User: The target is the lactose phosphotransferase system repressor.

Target sequence: MLKRERLMMLLDMVNQNGIMTVKDLINELGVSDMTIRRDLDELADSGKLVRIHGGAQSVASSDATELSHIEKKEVHLQQKEQIAKRAAKMINAGDTVYIGPGTTQELIVRYVDDIADLRVVTNSLPVFESWQNKNVDLVLGGGNFRERSGAFIGGLASDTLGDLKFSKSFVGVNGIRNESMMTANTEEGSAQTVAINNSLTKIVLADRFKINRDDFYQFYNLYDVDYLITNVELNDEAVSHYQQYTKVILTKEQIE

Starting minibinder: SLYSASQRRAVRAAVKLADAVMKQNGLDSGDDDDEFDEDEMNLMIPFMQFYYQYLEDHGIKDASLKDLKEMVDAFQKENGLNVDVDLDDDD

Reply: Nothing here is measured in a lab; the structures and every outcome come from a prediction model.

User: What does E40V+L55A do to the starting binder?

Reply: The modelled interface improves, and this mutant becomes the running best. In the binder's second helix, E40 gives up a salt bridge to target R4, while V40 and nearby M44 now rest against that arginine. Its long carbon stem may suit nonpolar neighbours. Position 55 is off the interface, but neither swap is tested alone.

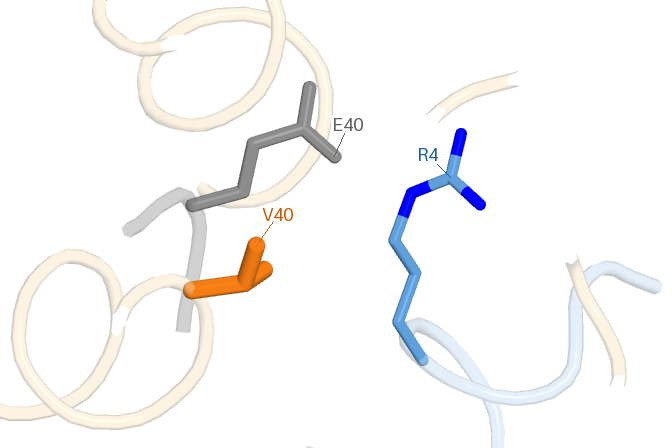
E40V beside target R4, with the old side chain gray, the new one orange and target residues blue. Dashes in these pictures mark polar contacts in a single prediction; the text follows the consensus of the predictions, so the two can differ.

User: What about adding L2I+L27D+D32N?

Reply: The binder is more likely to bind, by the model, so these swaps join the running best. Near the binder's N-terminus, I2 keeps the leucine's backbone hydrogen bond and packing with target E28, and also reaches target M20. Binder loop positions 27 and 32 make no lasting contact before or after. The extra hydrophobic contact may help, though the credit cannot be divided.

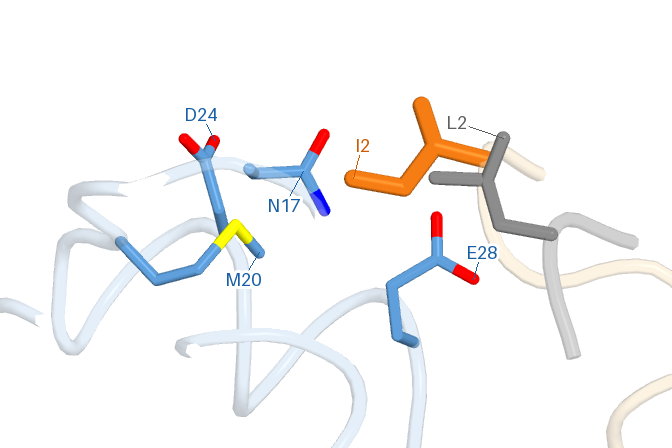
L2I with target N17, M20, D24 and E28.

User: How does M41V+F50E compare?

Reply: It is predicted to diminish binding sharply, and the running best stays. Both swaps are in the binder's second helix. M41 lies against target L7 and M8, whereas the shorter valine meets M8 and K48 but misses L7. Replacing F50 with glutamate removes an aromatic contact with target F209. Binder D34, M44 and I45 each lose a contact too. Thinner hydrophobic packing is a plausible cause.

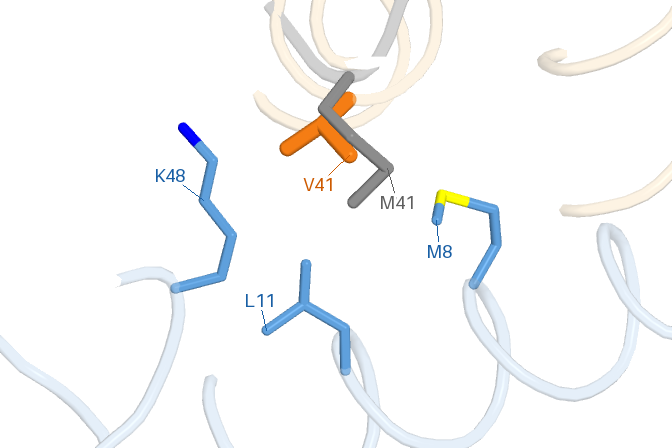
M41V with target M8, L11 and K48, the old binder laid onto the new pose.

User: And D33E+D57E+K77F?

Reply: The modelled interface deteriorates, so the swaps are dropped. Binder D33, in the loop between the first two helices, sits against target L2 and forms a salt bridge with target R4. Glutamate has the same charge but only grazes them, which suggests that length matters here. The binder's helical positions 57 and 77 lose only faint contacts, while its R12 loses a salt bridge to target E5.

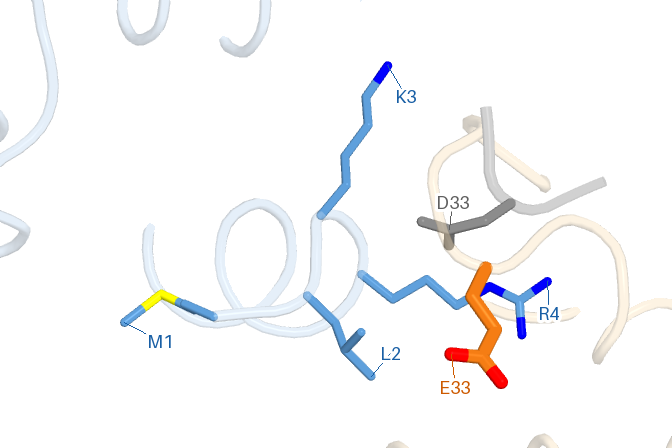
D33E with target M1, L2, K3 and R4.

User: What happens with R8L+E78Y+N79Y?

Reply: This mutant is less likely to bind, by the model, and is not kept. R8, in the binder's first helix, holds target E28 through a salt bridge and a hydrogen bond to its backbone. Leucine can do neither and retains only the packing against target M9. In the third helix, binder E78 loses its links to target Q79 and R208, and neither tyrosine finds a partner. The binder also shifts, perhaps because polar anchors go at two separate sites.

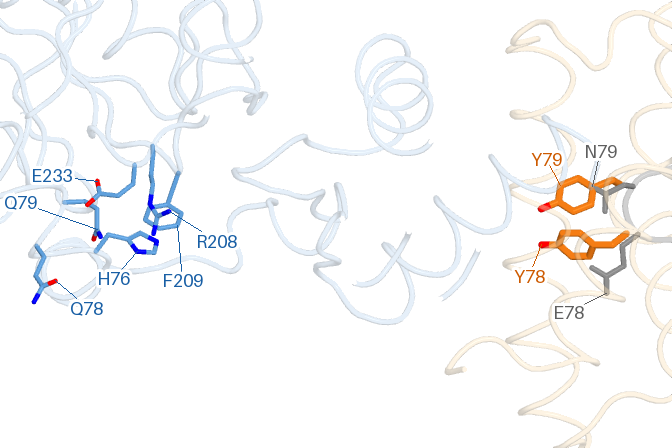
E78Y+N79Y with target H76, Q78, Q79, R208, F209 and E233.

User: What is the effect of G30V+D37N+P46A?

Reply: It is predicted to boost binding, making this the running best. Binder loop residue V30 gains a backbone hydrogen bond to target R4, and binder D33 gains one to R4's backbone, although binder V15 loses touch with that arginine. Positions 37 and 46 stay off the target. Valine may restrain a flexible loop, and replacing proline may steady the second helix, but the swaps are not tested separately.

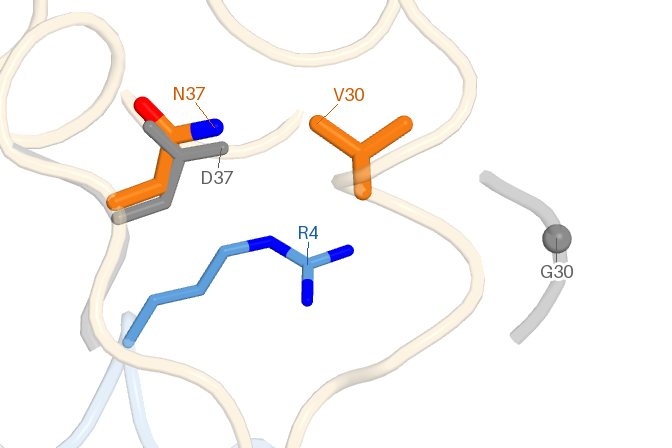
G30V+D37N with target R4, the old binder laid onto the new pose.

User: How about F36R+G80E?

Reply: The modelled interface deteriorates badly, and both are discarded. The binder's F36, in the loop leading into the second helix, nestles against target L7, E42 and S46. Arginine engages none of them, despite the acidic E42, and binder position 80 is uninvolved either way. The binder moves, and its V30 and D33 lose contacts with the target's N-terminal residues. The ring probably helps seat the whole loop.

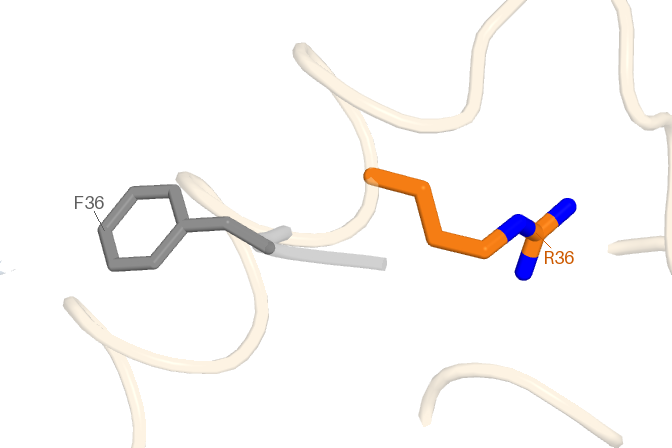
F36R, the old binder laid onto the new pose, with no target residue near enough to draw.

User: And Q7N+F36M+D39N?

Reply: By the model, the mutant is less likely to bind, so the running best is unchanged. Binder M36 still meets target L7 and E42 but loses S46. In the binder's helices, N7 gives up a marginal contact with target Q16, and position 39 remains unengaged. A flexible hydrophobic chain seems an incomplete substitute for the flat ring.

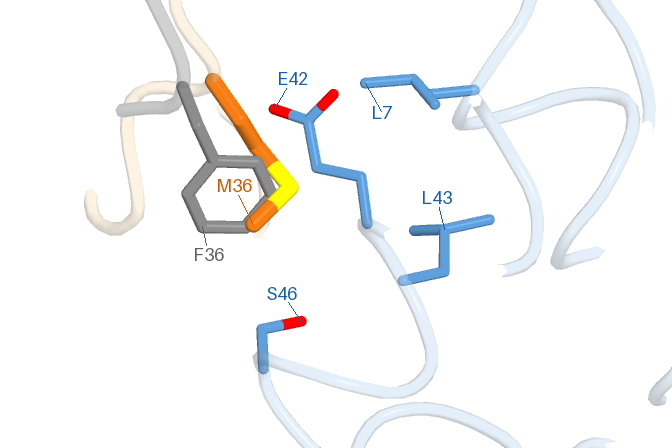
F36M with target L7, E42, L43 and S46, the old binder laid onto the new pose.

User: What does V11G+D39W+M44L give?

Reply: It is predicted to diminish binding greatly and is set aside. The model cannot place this binder reliably, so its new contacts are unknown. In the running best, binder V11 fits against target E5, M8 and M9, binder M44 covers target R4 and M8, and D39 has no partner. Glycine removes the side chain and tends to loosen a helix, making it a suspect, though the other swaps may contribute.

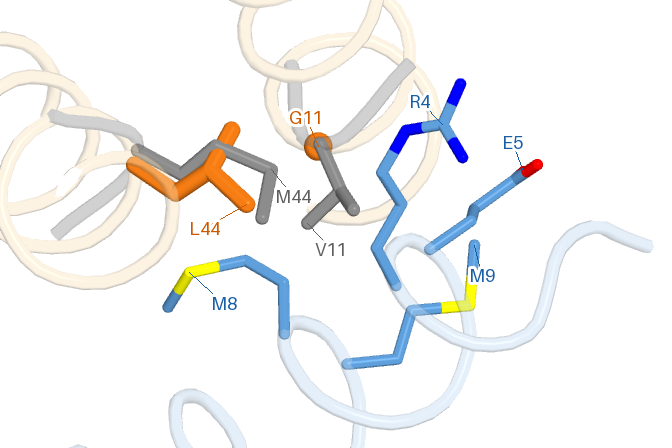
V11G+M44L with target R4, E5, M8 and M9, the mutant laid onto the earlier design's pose.

User: How does D33R+D34S+Q49R fare?

Reply: The modelled interface deteriorates, and nothing carries forward. Binder D33 has a salt bridge to target R4 and hydrogen bonds to the backbone of target K3 and R4. Arginine still leans on target L2 and R4 but makes none of those bonds, and it brings positive charge to a basic patch. Binder S34 loses the backbone hydrogen bond to K3, while position 49 stays clear of the target.

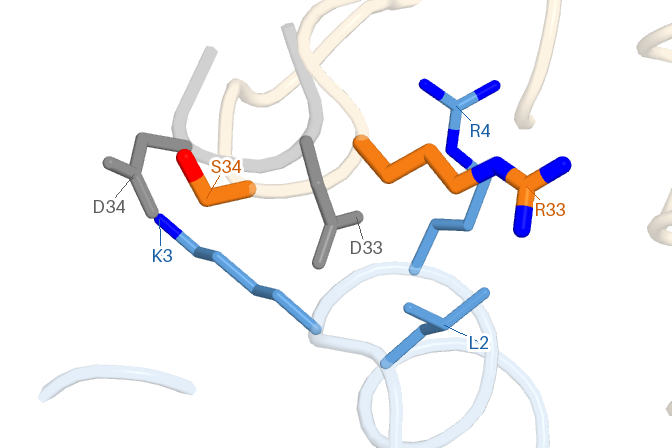
D33R+D34S with target L2, K3 and R4, the old binder laid onto the new pose.

User: What about M41K+M48I+Q49H?

Reply: This mutant is far less likely to bind, by the model, and is not adopted. Binder K41 leaves target L7 and M8 for a hydrogen bond to S46 and contact with K48. Binder I48 only brushes target M8, where methionine sits snugly, and H49 touches nothing. The binder shifts, and its F36 loses target E42 and S46. As with M41V, the result suggests that this patch favors methionine's long nonpolar reach.

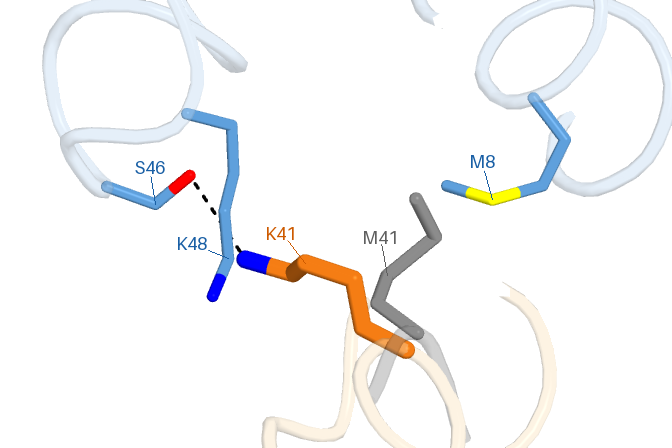
M41K with target M8, S46 and K48, the old binder laid onto the new pose.

User: And V40H+Y52D?

Reply: The modelled interface deteriorates markedly, leaving the running best in place. Y52, in the binder's second helix, hydrogen-bonds to target D12 and lies against D12 and Q16. Aspartate bonds to Q16 but puts a negative charge next to D12, where repulsion is likely. Binder H40 makes firmer contact with target R4 than valine does, yet binder M44 loses R4 and M41 loses target M8, so either swap could contribute.

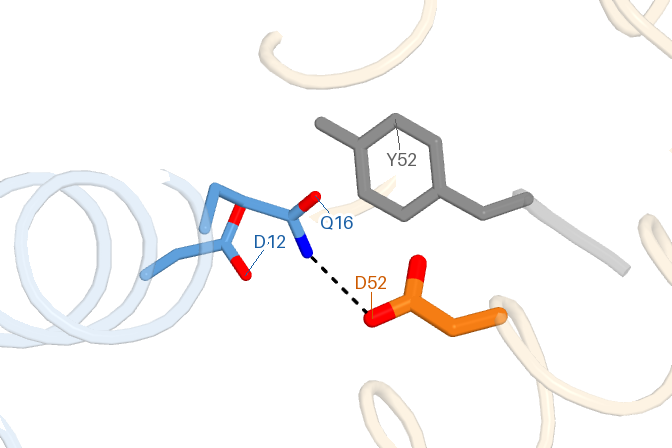
Y52D with target D12 and Q16.

User: What comes of D19W+D34W+N42R?

Reply: It is predicted to diminish binding steeply, so none of it is retained. Binder D19, in the first helix, loses its salt bridge to target R4, and R42, in the second, loses asparagine's hydrogen bond to target K48. Binder W34 rests against R4 but gives up the backbone bond to target K3, and neighbouring D33 lets go of target L2 and K3. Bulk apparently cannot replace these polar pairings.

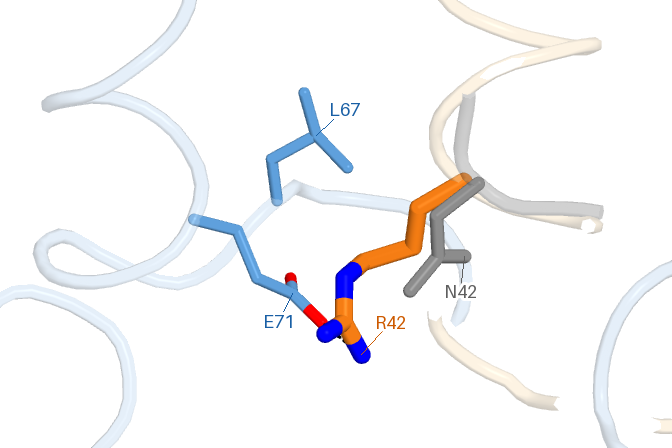
N42R with target L67 and E71, the old binder laid onto the new pose.

User: How does D33W+F36Q+E38R do?

Reply: The binder is less likely to bind, by the model, and the running best stands. Binder W33 touches target R4 without aspartate's salt bridge or hydrogen bonds, and Q36 loses all the ring's contacts. At the start of the second helix, E38R breaks a salt bridge with target K48. The binder repositions, and its V30 and D34 lose their backbone bonds, consistent with this loop relying on both charge and packing.

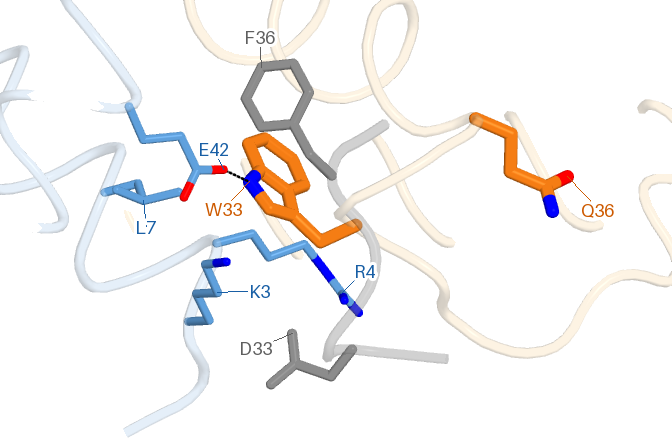
D33W+F36Q with target K3, R4, L7 and E42, the old binder laid onto the new pose.

User: And F36H+D39K+M48Y?

Reply: The modelled interface deteriorates severely, and the mutant is rejected. No trustworthy placement emerges, so there are no new contacts to explain the result. Histidine is more polar than the binder's F36, which covers target L7, and tyrosine is bulkier than its M48, which meets target M8. D39K reverses a charge with no target partner. Any of them could be responsible.

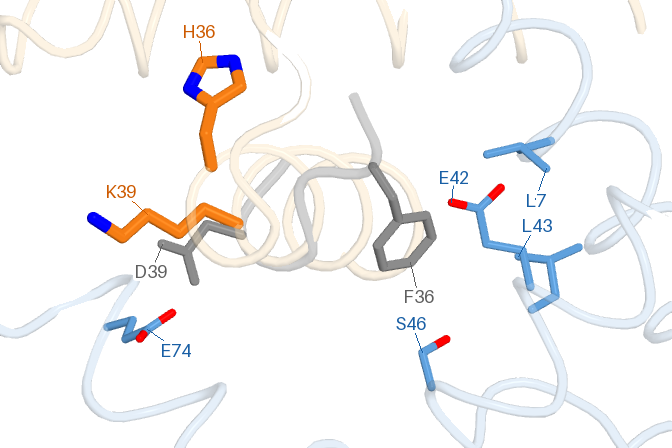
F36H+D39K with target L7, E42, L43, S46 and E74, the mutant laid onto the earlier design's pose.

User: Which design is best overall, and what does this target want?

Reply: The best carries L2I+L27D+G30V+D32N+D37N+E40V+P46A+L55A. By the model, it is far more likely to bind than the start, and its interface is predicted with confidence.

Final sequence: SIYSASQRRAVRAAVKLADAVMKQNGDDSVDNDDEFNEDVMNLMIAFMQFYYQYAEDHGIKDASLKDLKEMVDAFQKENGLNVDVDLDDDD

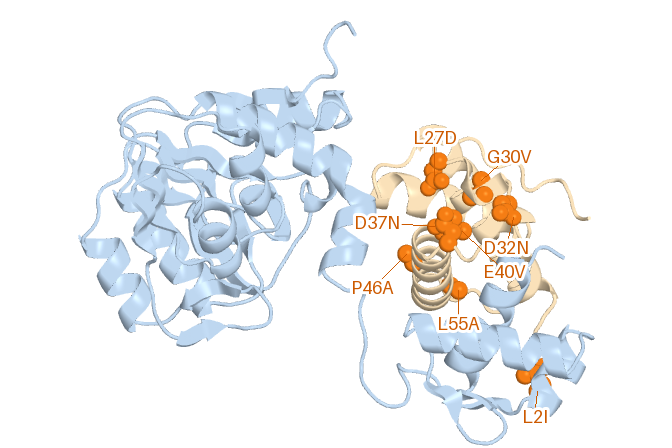
The whole final complex, target pale blue and binder pale orange, with side chains that differ from the start as orange spheres.

The predictions favor nonpolar cover for the target's first helix, around L7, M8, M9 and L11, supplied by binder V11, M41, M44, I45 and M48, with a phenylalanine at 36.

Around that core, they favor matched polar partners. Binder D19 and D33 pair with target R4, helped by backbone bonds from V30 to R4 and from D34 to K3. Binder E38 and N42 hold target K48, binder R8 and the N-terminal residues grip target E28, and binder Y3 and Y52 hydrogen-bond to target D12.

They disfavor shrinking or charging the core residues, replacing F36 or D33, removing the acids facing target R4 and K48 at binder positions 19 and 38, and placing an acid beside target D12. Every mutant combines several swaps, so these preferences are inferences, best supported at positions 33, 36 and 41, where different replacements point the same way.